# Reading the interface between a minibinder and a Streptomyces SH3 domain-containing protein

The starting design is a helical minibinder of 90 residues that lays helices 1 and 3 against an SH3 domain-containing protein from Streptomyces. All structures and changes in binding described here come from prediction, not measurement.

Target sequence: MKSVVRRRGAIVAALSAGALALATGNASAANALIHVTSGAGAGVYNTTHTRFGKVGIPDLGFGDAIVADCWDRGDNLSNHGNVWYHTVSERYTAGTGQELFVTGWTYGAYVDGNEAFHSGDIPEC

Starting design: SAEKLSKSINRFFRRSEVVKAQIRGRLGGREGPHRREYERIDRDVERDKARFRELLSSQDEDELEALLSSVIDAMRRLVALLLKLMAEAQ

On binder helix 1, F12 rests against target N46 and T47, while R15 lies against target T103 and hydrogen-bonds to its backbone and side chain. On helix 3, E65 forms a salt bridge with target R51, L68 and I72 meet target F52, and R76 hydrogen-bonds to the backbone of target K54. Farther along, binder V79, L83 and M86 contact target G56, I57 and L100, respectively.

Every edit is made in the binder. Each trial is compared with the reference, the best design so far, which at first is the starting design.

## 1. Q22->M and V79->F

Together, Q22->M and V79->F come out behind in the prediction. In the reference, Q22 grazes target F101 and V79 sits against target G56. The variant cannot be placed reliably. Packing against glycine brings a side chain close to the target's backbone, so phenylalanine may lack room, but its effect cannot be separated from that of the methionine.

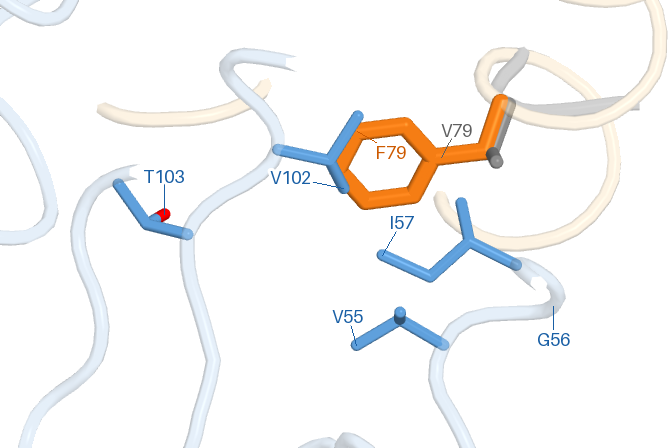
V79->F, with the variant laid onto the earlier pose, shows the old side chain in gray, the new in orange, and target V55, G56, I57, V102 and T103 in blue. These views use one predicted model apiece and draw its polar contacts as dashes; some don't hold up in repeat predictions, and the text doesn't count them.

## 2. M75->N

M75->N comes out ahead in the prediction and enters the reference. Neither side chain at this helix 3 position keeps a steady contact with the target, and binder R15 loses its hydrogen bond to the side chain of target T103. The contacts do not explain the gain.

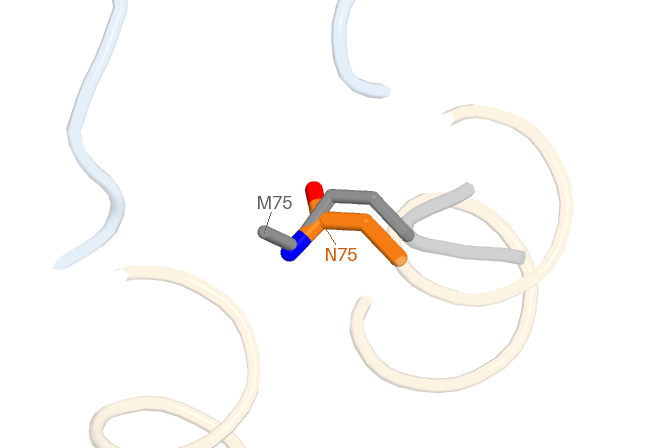
M75->N, with no target residue near enough to draw.

## 3. R15->S and Q22->L

The prediction puts R15->S with Q22->L far behind. In the current reference, R15 lies against target T103 and hydrogen-bonds to the backbone of target N46 and T103, while Q22 bonds to the backbone of target F101. No dependable pose emerges for the variant. Serine lacks arginine's reach and leucine's side chain cannot hydrogen-bond, so either edit could contribute.

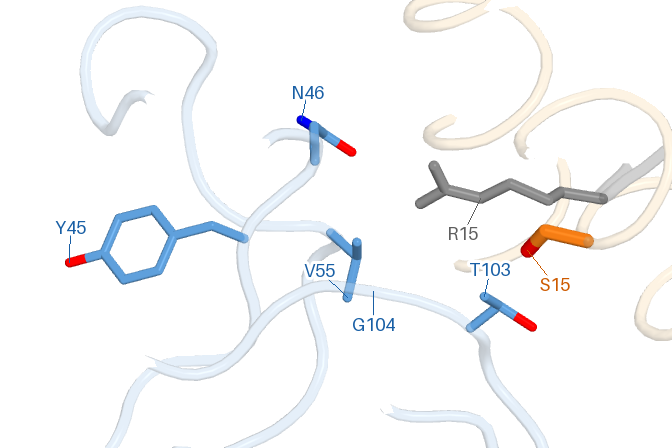
R15->S beside target Y45, N46, V55, T103 and G104.

## 4. L83->F

L83->F comes out far behind in the prediction. The leucine, on helix 3, nestles against target I57 and L100, whereas the phenylalanine variant has no reliable placement. Both side chains are hydrophobic, which suggests a problem of shape: a broad, rigid ring may not fit where a branched aliphatic chain does.

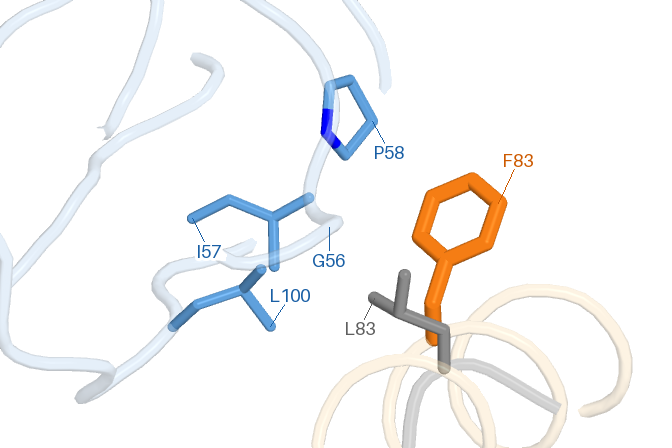
L83->F near target G56, I57, P58 and L100.

## 5. M86->F

With M86->F, the design falls behind in the prediction. Near the end of helix 3, M86 lies along target strand residues Q98 and L100. The variant's pose is uncertain. Flexible methionine can bend to follow a surface, and the stiffer ring plausibly follows this one less well.

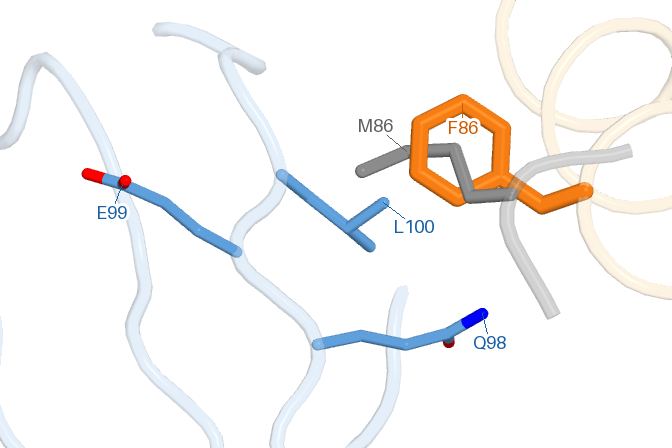
M86->F alongside target Q98, E99 and L100.

## 6. R15->L and Q22->I

Combining R15->L and Q22->I leaves the design far behind in the prediction. Neither new side chain can reproduce the backbone hydrogen bonds that R15 makes to target N46 and T103, or that Q22 makes to target F101, and no trustworthy pose is found. Branched hydrocarbons may suit these exposed backbone groups poorly, though the pair does not tell us which position matters.

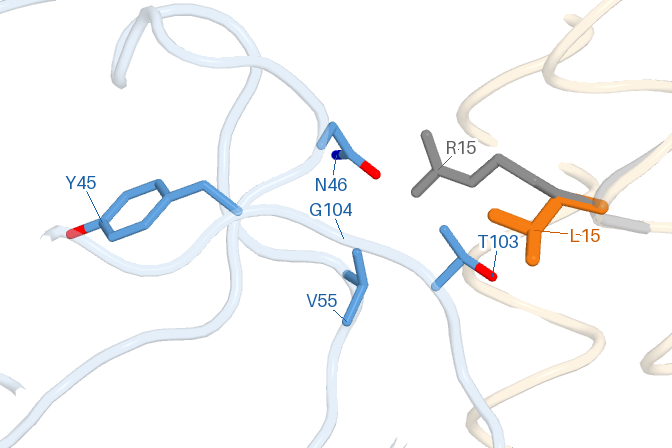
R15->L, with the variant overlaid on the earlier pose, near target N46, V55 and T103.

## 7. R15->I

On its own, R15->I lands far behind in the prediction. Arginine's contacts with target N46 and T103 give way to an uncertain placement, even with binder Q22 retained. Isoleucine branches right beside the backbone, so one possible reading is that it puts bulk where the target loops approach helix 1.

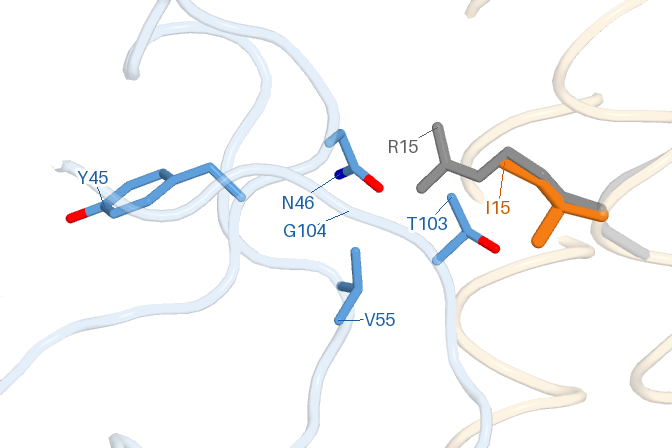
R15->I, with the variant set onto the earlier pose, beside target Y45, N46 and T103.

## 8. R15->A

R15->A comes out far ahead in the prediction and joins M75->N in the reference. Alanine gives up the hydrogen bonds to the backbone of target N46 and T103 but still rests against T103. The pose shifts, and binder R11 now lies against target W105.

The likely explanation is that a compact side chain lets helix 1 settle into a better position. Size cannot be the whole account unless Q22->L caused the setback in trial 3, since serine is also small. Alanine's nonpolar methyl group and stronger preference for helices may matter too.

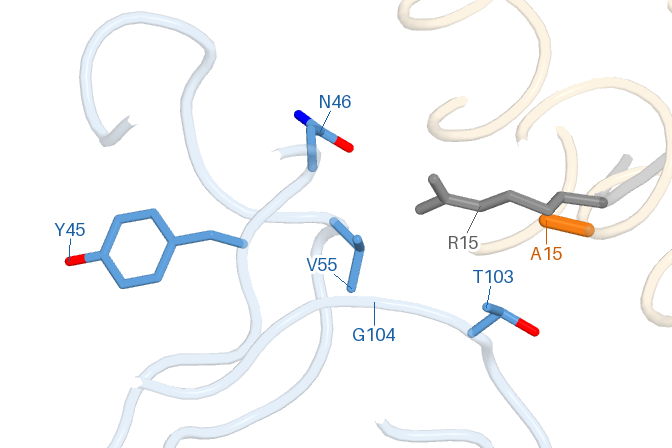
R15->A among target Y45, N46, V55, T103 and G104.

## 9. F12->R and R76->L

The pair F12->R and R76->L ends up far behind in the prediction. In the shifted reference, F12 leans on target N46, and R76 only brushes target K54, V55 and G56. The variant has no clear pose. It adds a charge to helix 1 while removing one from helix 3, and the loss cannot be assigned to either edit alone.

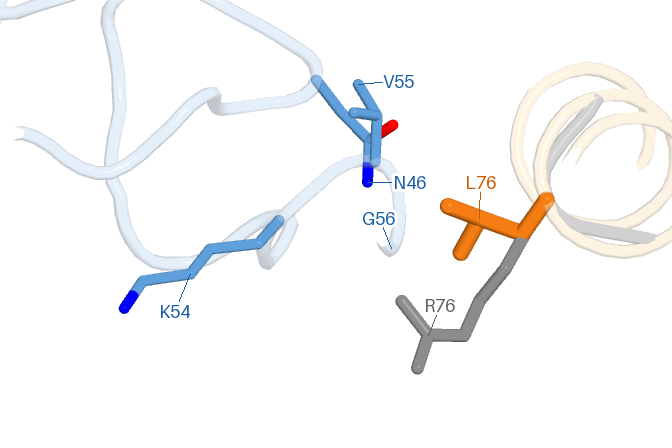
R76->L, with the variant laid onto the earlier pose, near target N46, K54, V55 and G56.

## 10. V18->W

In the prediction, V18->W comes out far behind. The valine, on helix 1, makes only glancing contact with target F101. Tryptophan instead lies against target G53, K54 and G56, with the binder in a different pose. The large ring probably cannot fit the reference arrangement, so it finds new contacts at the expense of the interface as a whole.

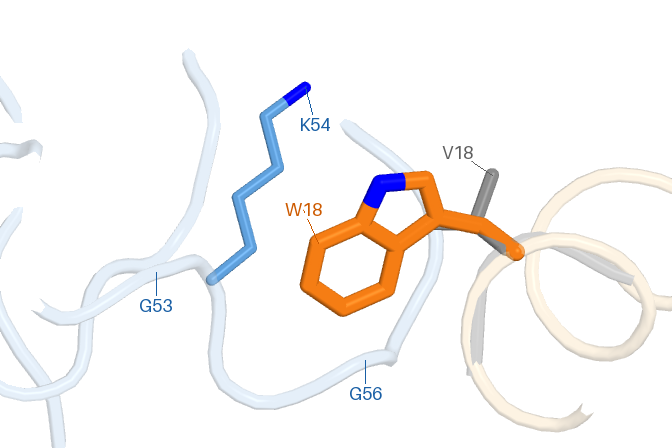
V18->W, with the old binder laid onto the new pose, beside target G53, K54 and G56.

## 11. F12->Y

F12->Y drops the design far behind in the prediction. Phenylalanine rests on target N46, while the tyrosine variant cannot be positioned with confidence. The only addition is a hydroxyl at the ring's tip, which may be crowded or buried without a hydrogen-bonding partner. Even a conservative substitution can have a large predicted cost.

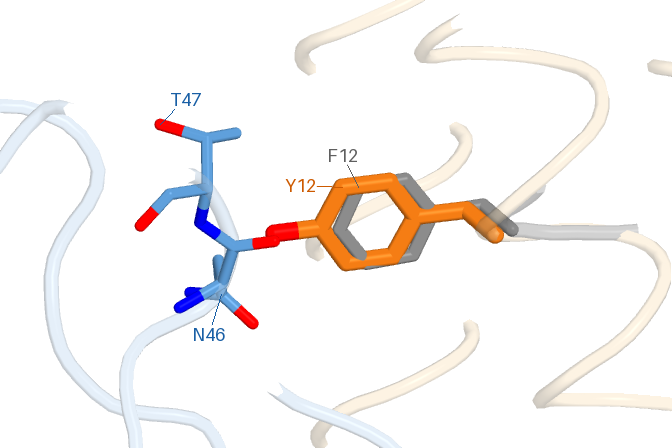
F12->Y, with the variant overlaid on the earlier pose, next to target N46 and T47.

## 12. R76->S

R76->S comes out behind in the prediction. Arginine skims target K54, V55 and G56, and serine makes similarly light contact with target N46 and V55. Binder V79 also gains packing against target V55. These contacts offer no clear reason for the decline.

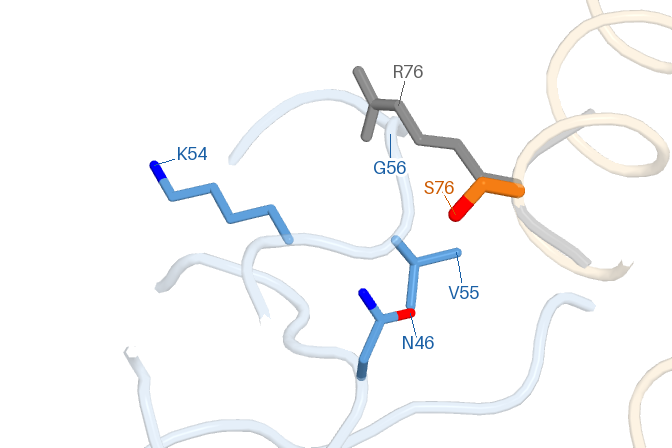
R76->S beside target N46, K54, V55 and G56.

## 13. F12->V and S69->R

The prediction places F12->V with S69->R ahead, and both edits pass into the reference. Valine only grazes target N46, where phenylalanine packs against it. On helix 3, S69 has no lasting target contact, whereas R69 reaches target F52, though this brings it near the like charge of target R51. Binder E65 also gains contact with F52, while binder L83 loses its packing with target I57.

Fuller coverage of the F52 ring may outweigh the repulsion, or the smaller residue at position 12 may ease the fit. Neither edit is tested alone, so the credit belongs to the pair.

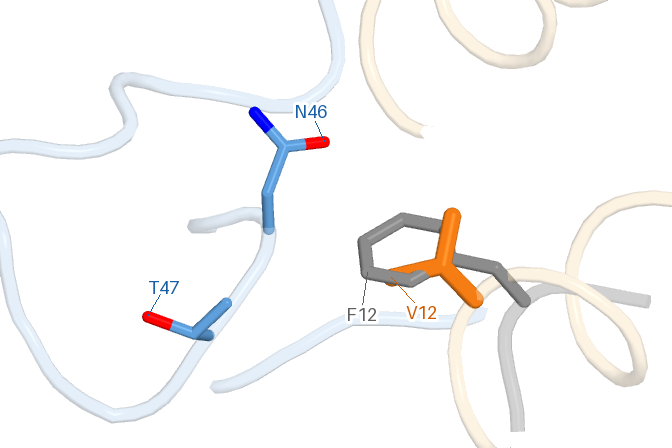
F12->V next to target N46 and T47.

## 14. K7->T and N75->Y

K7->T together with N75->Y comes out far behind in the prediction. Both original residues touch the target lightly, K7 at target D72 and N75 at target N46, and the variant yields no reliable pose. Threonine may forfeit a weak attraction to the aspartate, or tyrosine may crowd the loop. The trial cannot distinguish these possibilities.

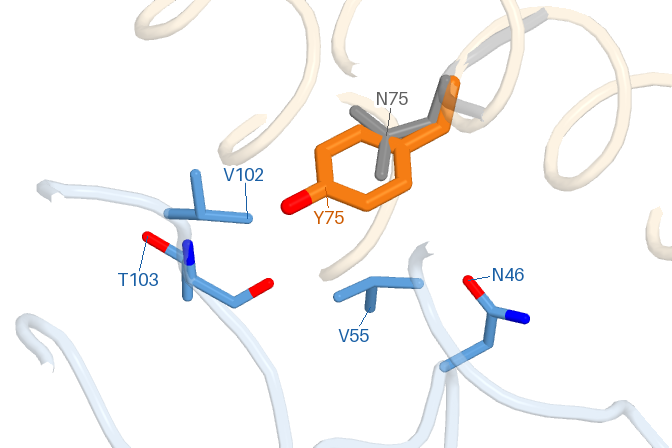
N75->Y, with the variant set onto the earlier pose, near target N46, V55, V102 and T103.

## 15. R76->E

The charge reversal R76->E falls far behind in the prediction. Arginine's light contact with target K54, V55 and G56 is replaced by an uncertain pose. Serine's setback and glutamate's larger one would fit a preference for positive charge here, perhaps because of nearby backbone carbonyls. A neighboring target lysine does not guarantee that an acidic residue will form a useful salt bridge.

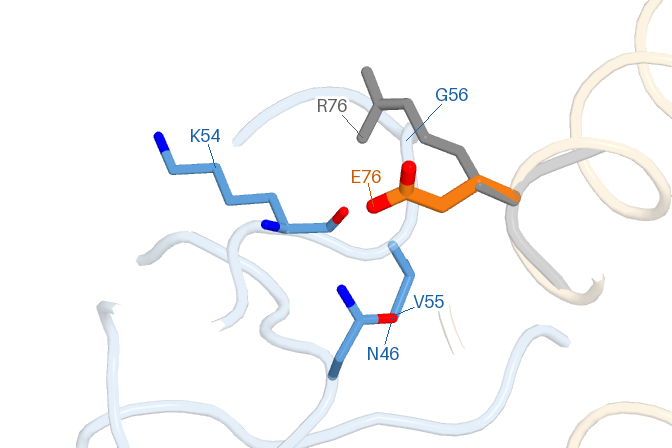
R76->E, with the variant laid onto the earlier pose, beside target N46, K54, V55 and G56.

## 16. E65->R

With E65->R, the design comes out far behind in the prediction. Glutamate forms a salt bridge with target R51 and rests against target F52, while the variant has no dependable placement. The edit presumably turns attraction into repulsion, in a region where binder R69 already brings a positive charge close to R51.

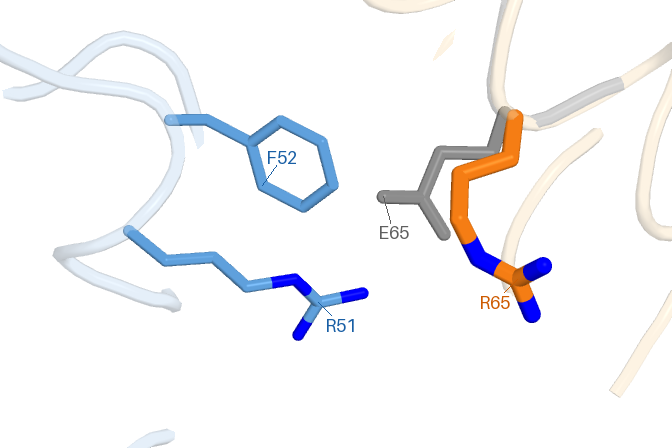
E65->R, with the variant overlaid on the earlier pose, near target R51 and F52.

## 17. R11->D and Q22->E

R11->D and Q22->E jointly put the design far behind in the prediction. In the reference, R11 lies against target W105 and Q22 hydrogen-bonds to the backbone of target F101. The variant's placement is unresolved. Short, negative aspartate is a poor substitute for arginine against an electron-rich ring, and charged glutamate cannot donate a hydrogen bond as glutamine can. Either change could account for the result.

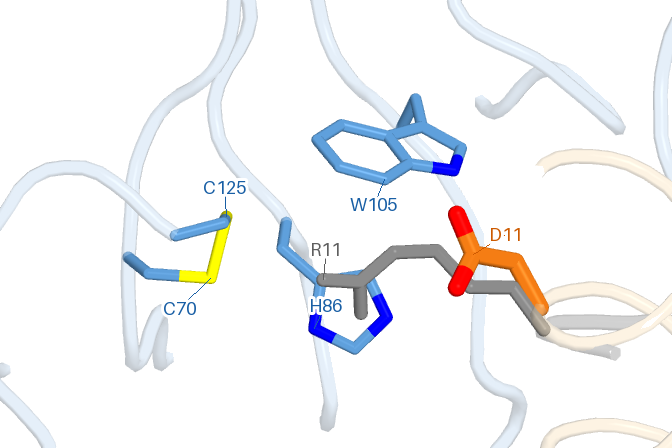
R11->D, with the variant set onto the earlier pose, among target C70, H86, W105 and C125.

## 18. R69->W

R69->W comes out far behind in the prediction. Tryptophan keeps the contact with target F52 and removes the like charge beside target R51. However, the pose shifts, binder E65 no longer packs against F52, and binder L83 loses its packing with target L100. The bulky ring seems to displace helix 3, so that a locally attractive change disturbs contacts several turns away.

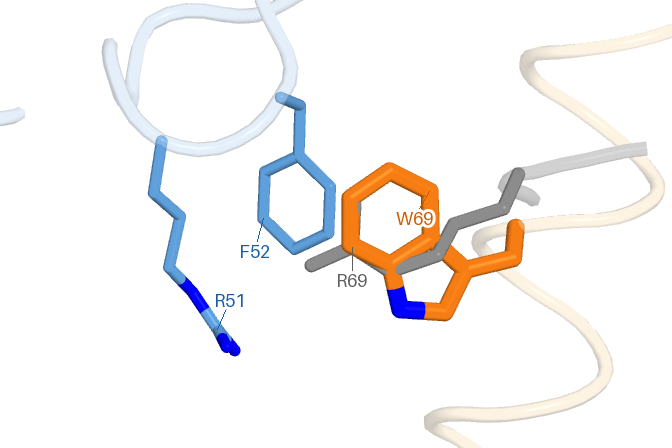
R69->W beside target R51 and F52.

## 19. E65->F

The prediction leaves E65->F far behind. Phenylalanine might in principle pack with target F52, as glutamate does, but it cannot form the salt bridge to target R51, and no convincing pose appears. Since both a positive and an aromatic replacement fare badly, the negative charge is probably what this position contributes.

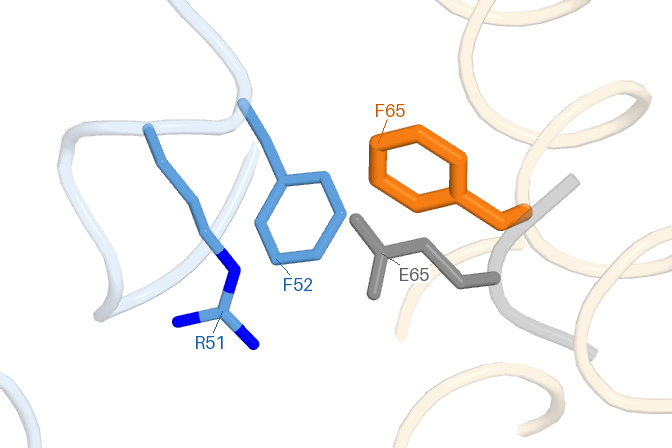
E65->F next to target R51 and F52.

## The best design and what the target wants

The best design is the variant from trial 13, carrying F12->V, R15->A, S69->R and M75->N. It comes out far ahead of the start in the prediction, and its interface is modelled with confidence.

Final design: SAEKLSKSINRVFRASEVVKAQIRGRLGGREGPHRREYERIDRDVERDKARFRELLSSQDEDELEALLRSVIDANRRLVALLLKLMAEAQ

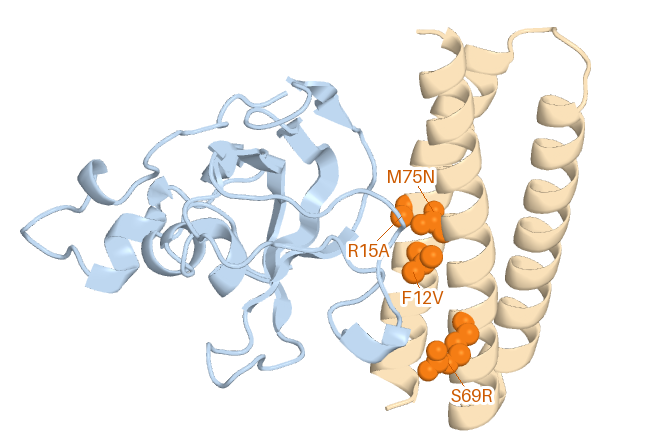
The whole final complex, with the target in pale blue, the binder in pale orange and the side chains that differ from the start as orange spheres.

On binder helix 1, the predictions favor alanine at position 15 against target T103, the only single edit to give a large gain. They also support keeping R11 against target W105 and Q22 bonded to the backbone of target F101, although those positions are tested only in paired edits.

On helix 3, the predictions favor a negative side chain at position 65 to pair with target R51, with binder L68, R69 and I72 gathered around target F52. The benefit of R69 is seen only together with binder V12. Farther along, aliphatic or flexible hydrophobic side chains suit the surface: V79 against target V102, L83 against target L100, and M86 against target Q98 and L100. Binder N75 and R76 are preferred to the alternatives tried, despite making little direct contact.

The predictions argue against isoleucine at binder position 15, tyrosine at 12, an acid at 76 and loss of the acid at 65. They also disfavor new aromatic rings at 18, 69, 83 and 86, and possibly at 75 and 79. This target appears to reward a close fit and well-placed charge more than added hydrophobic bulk.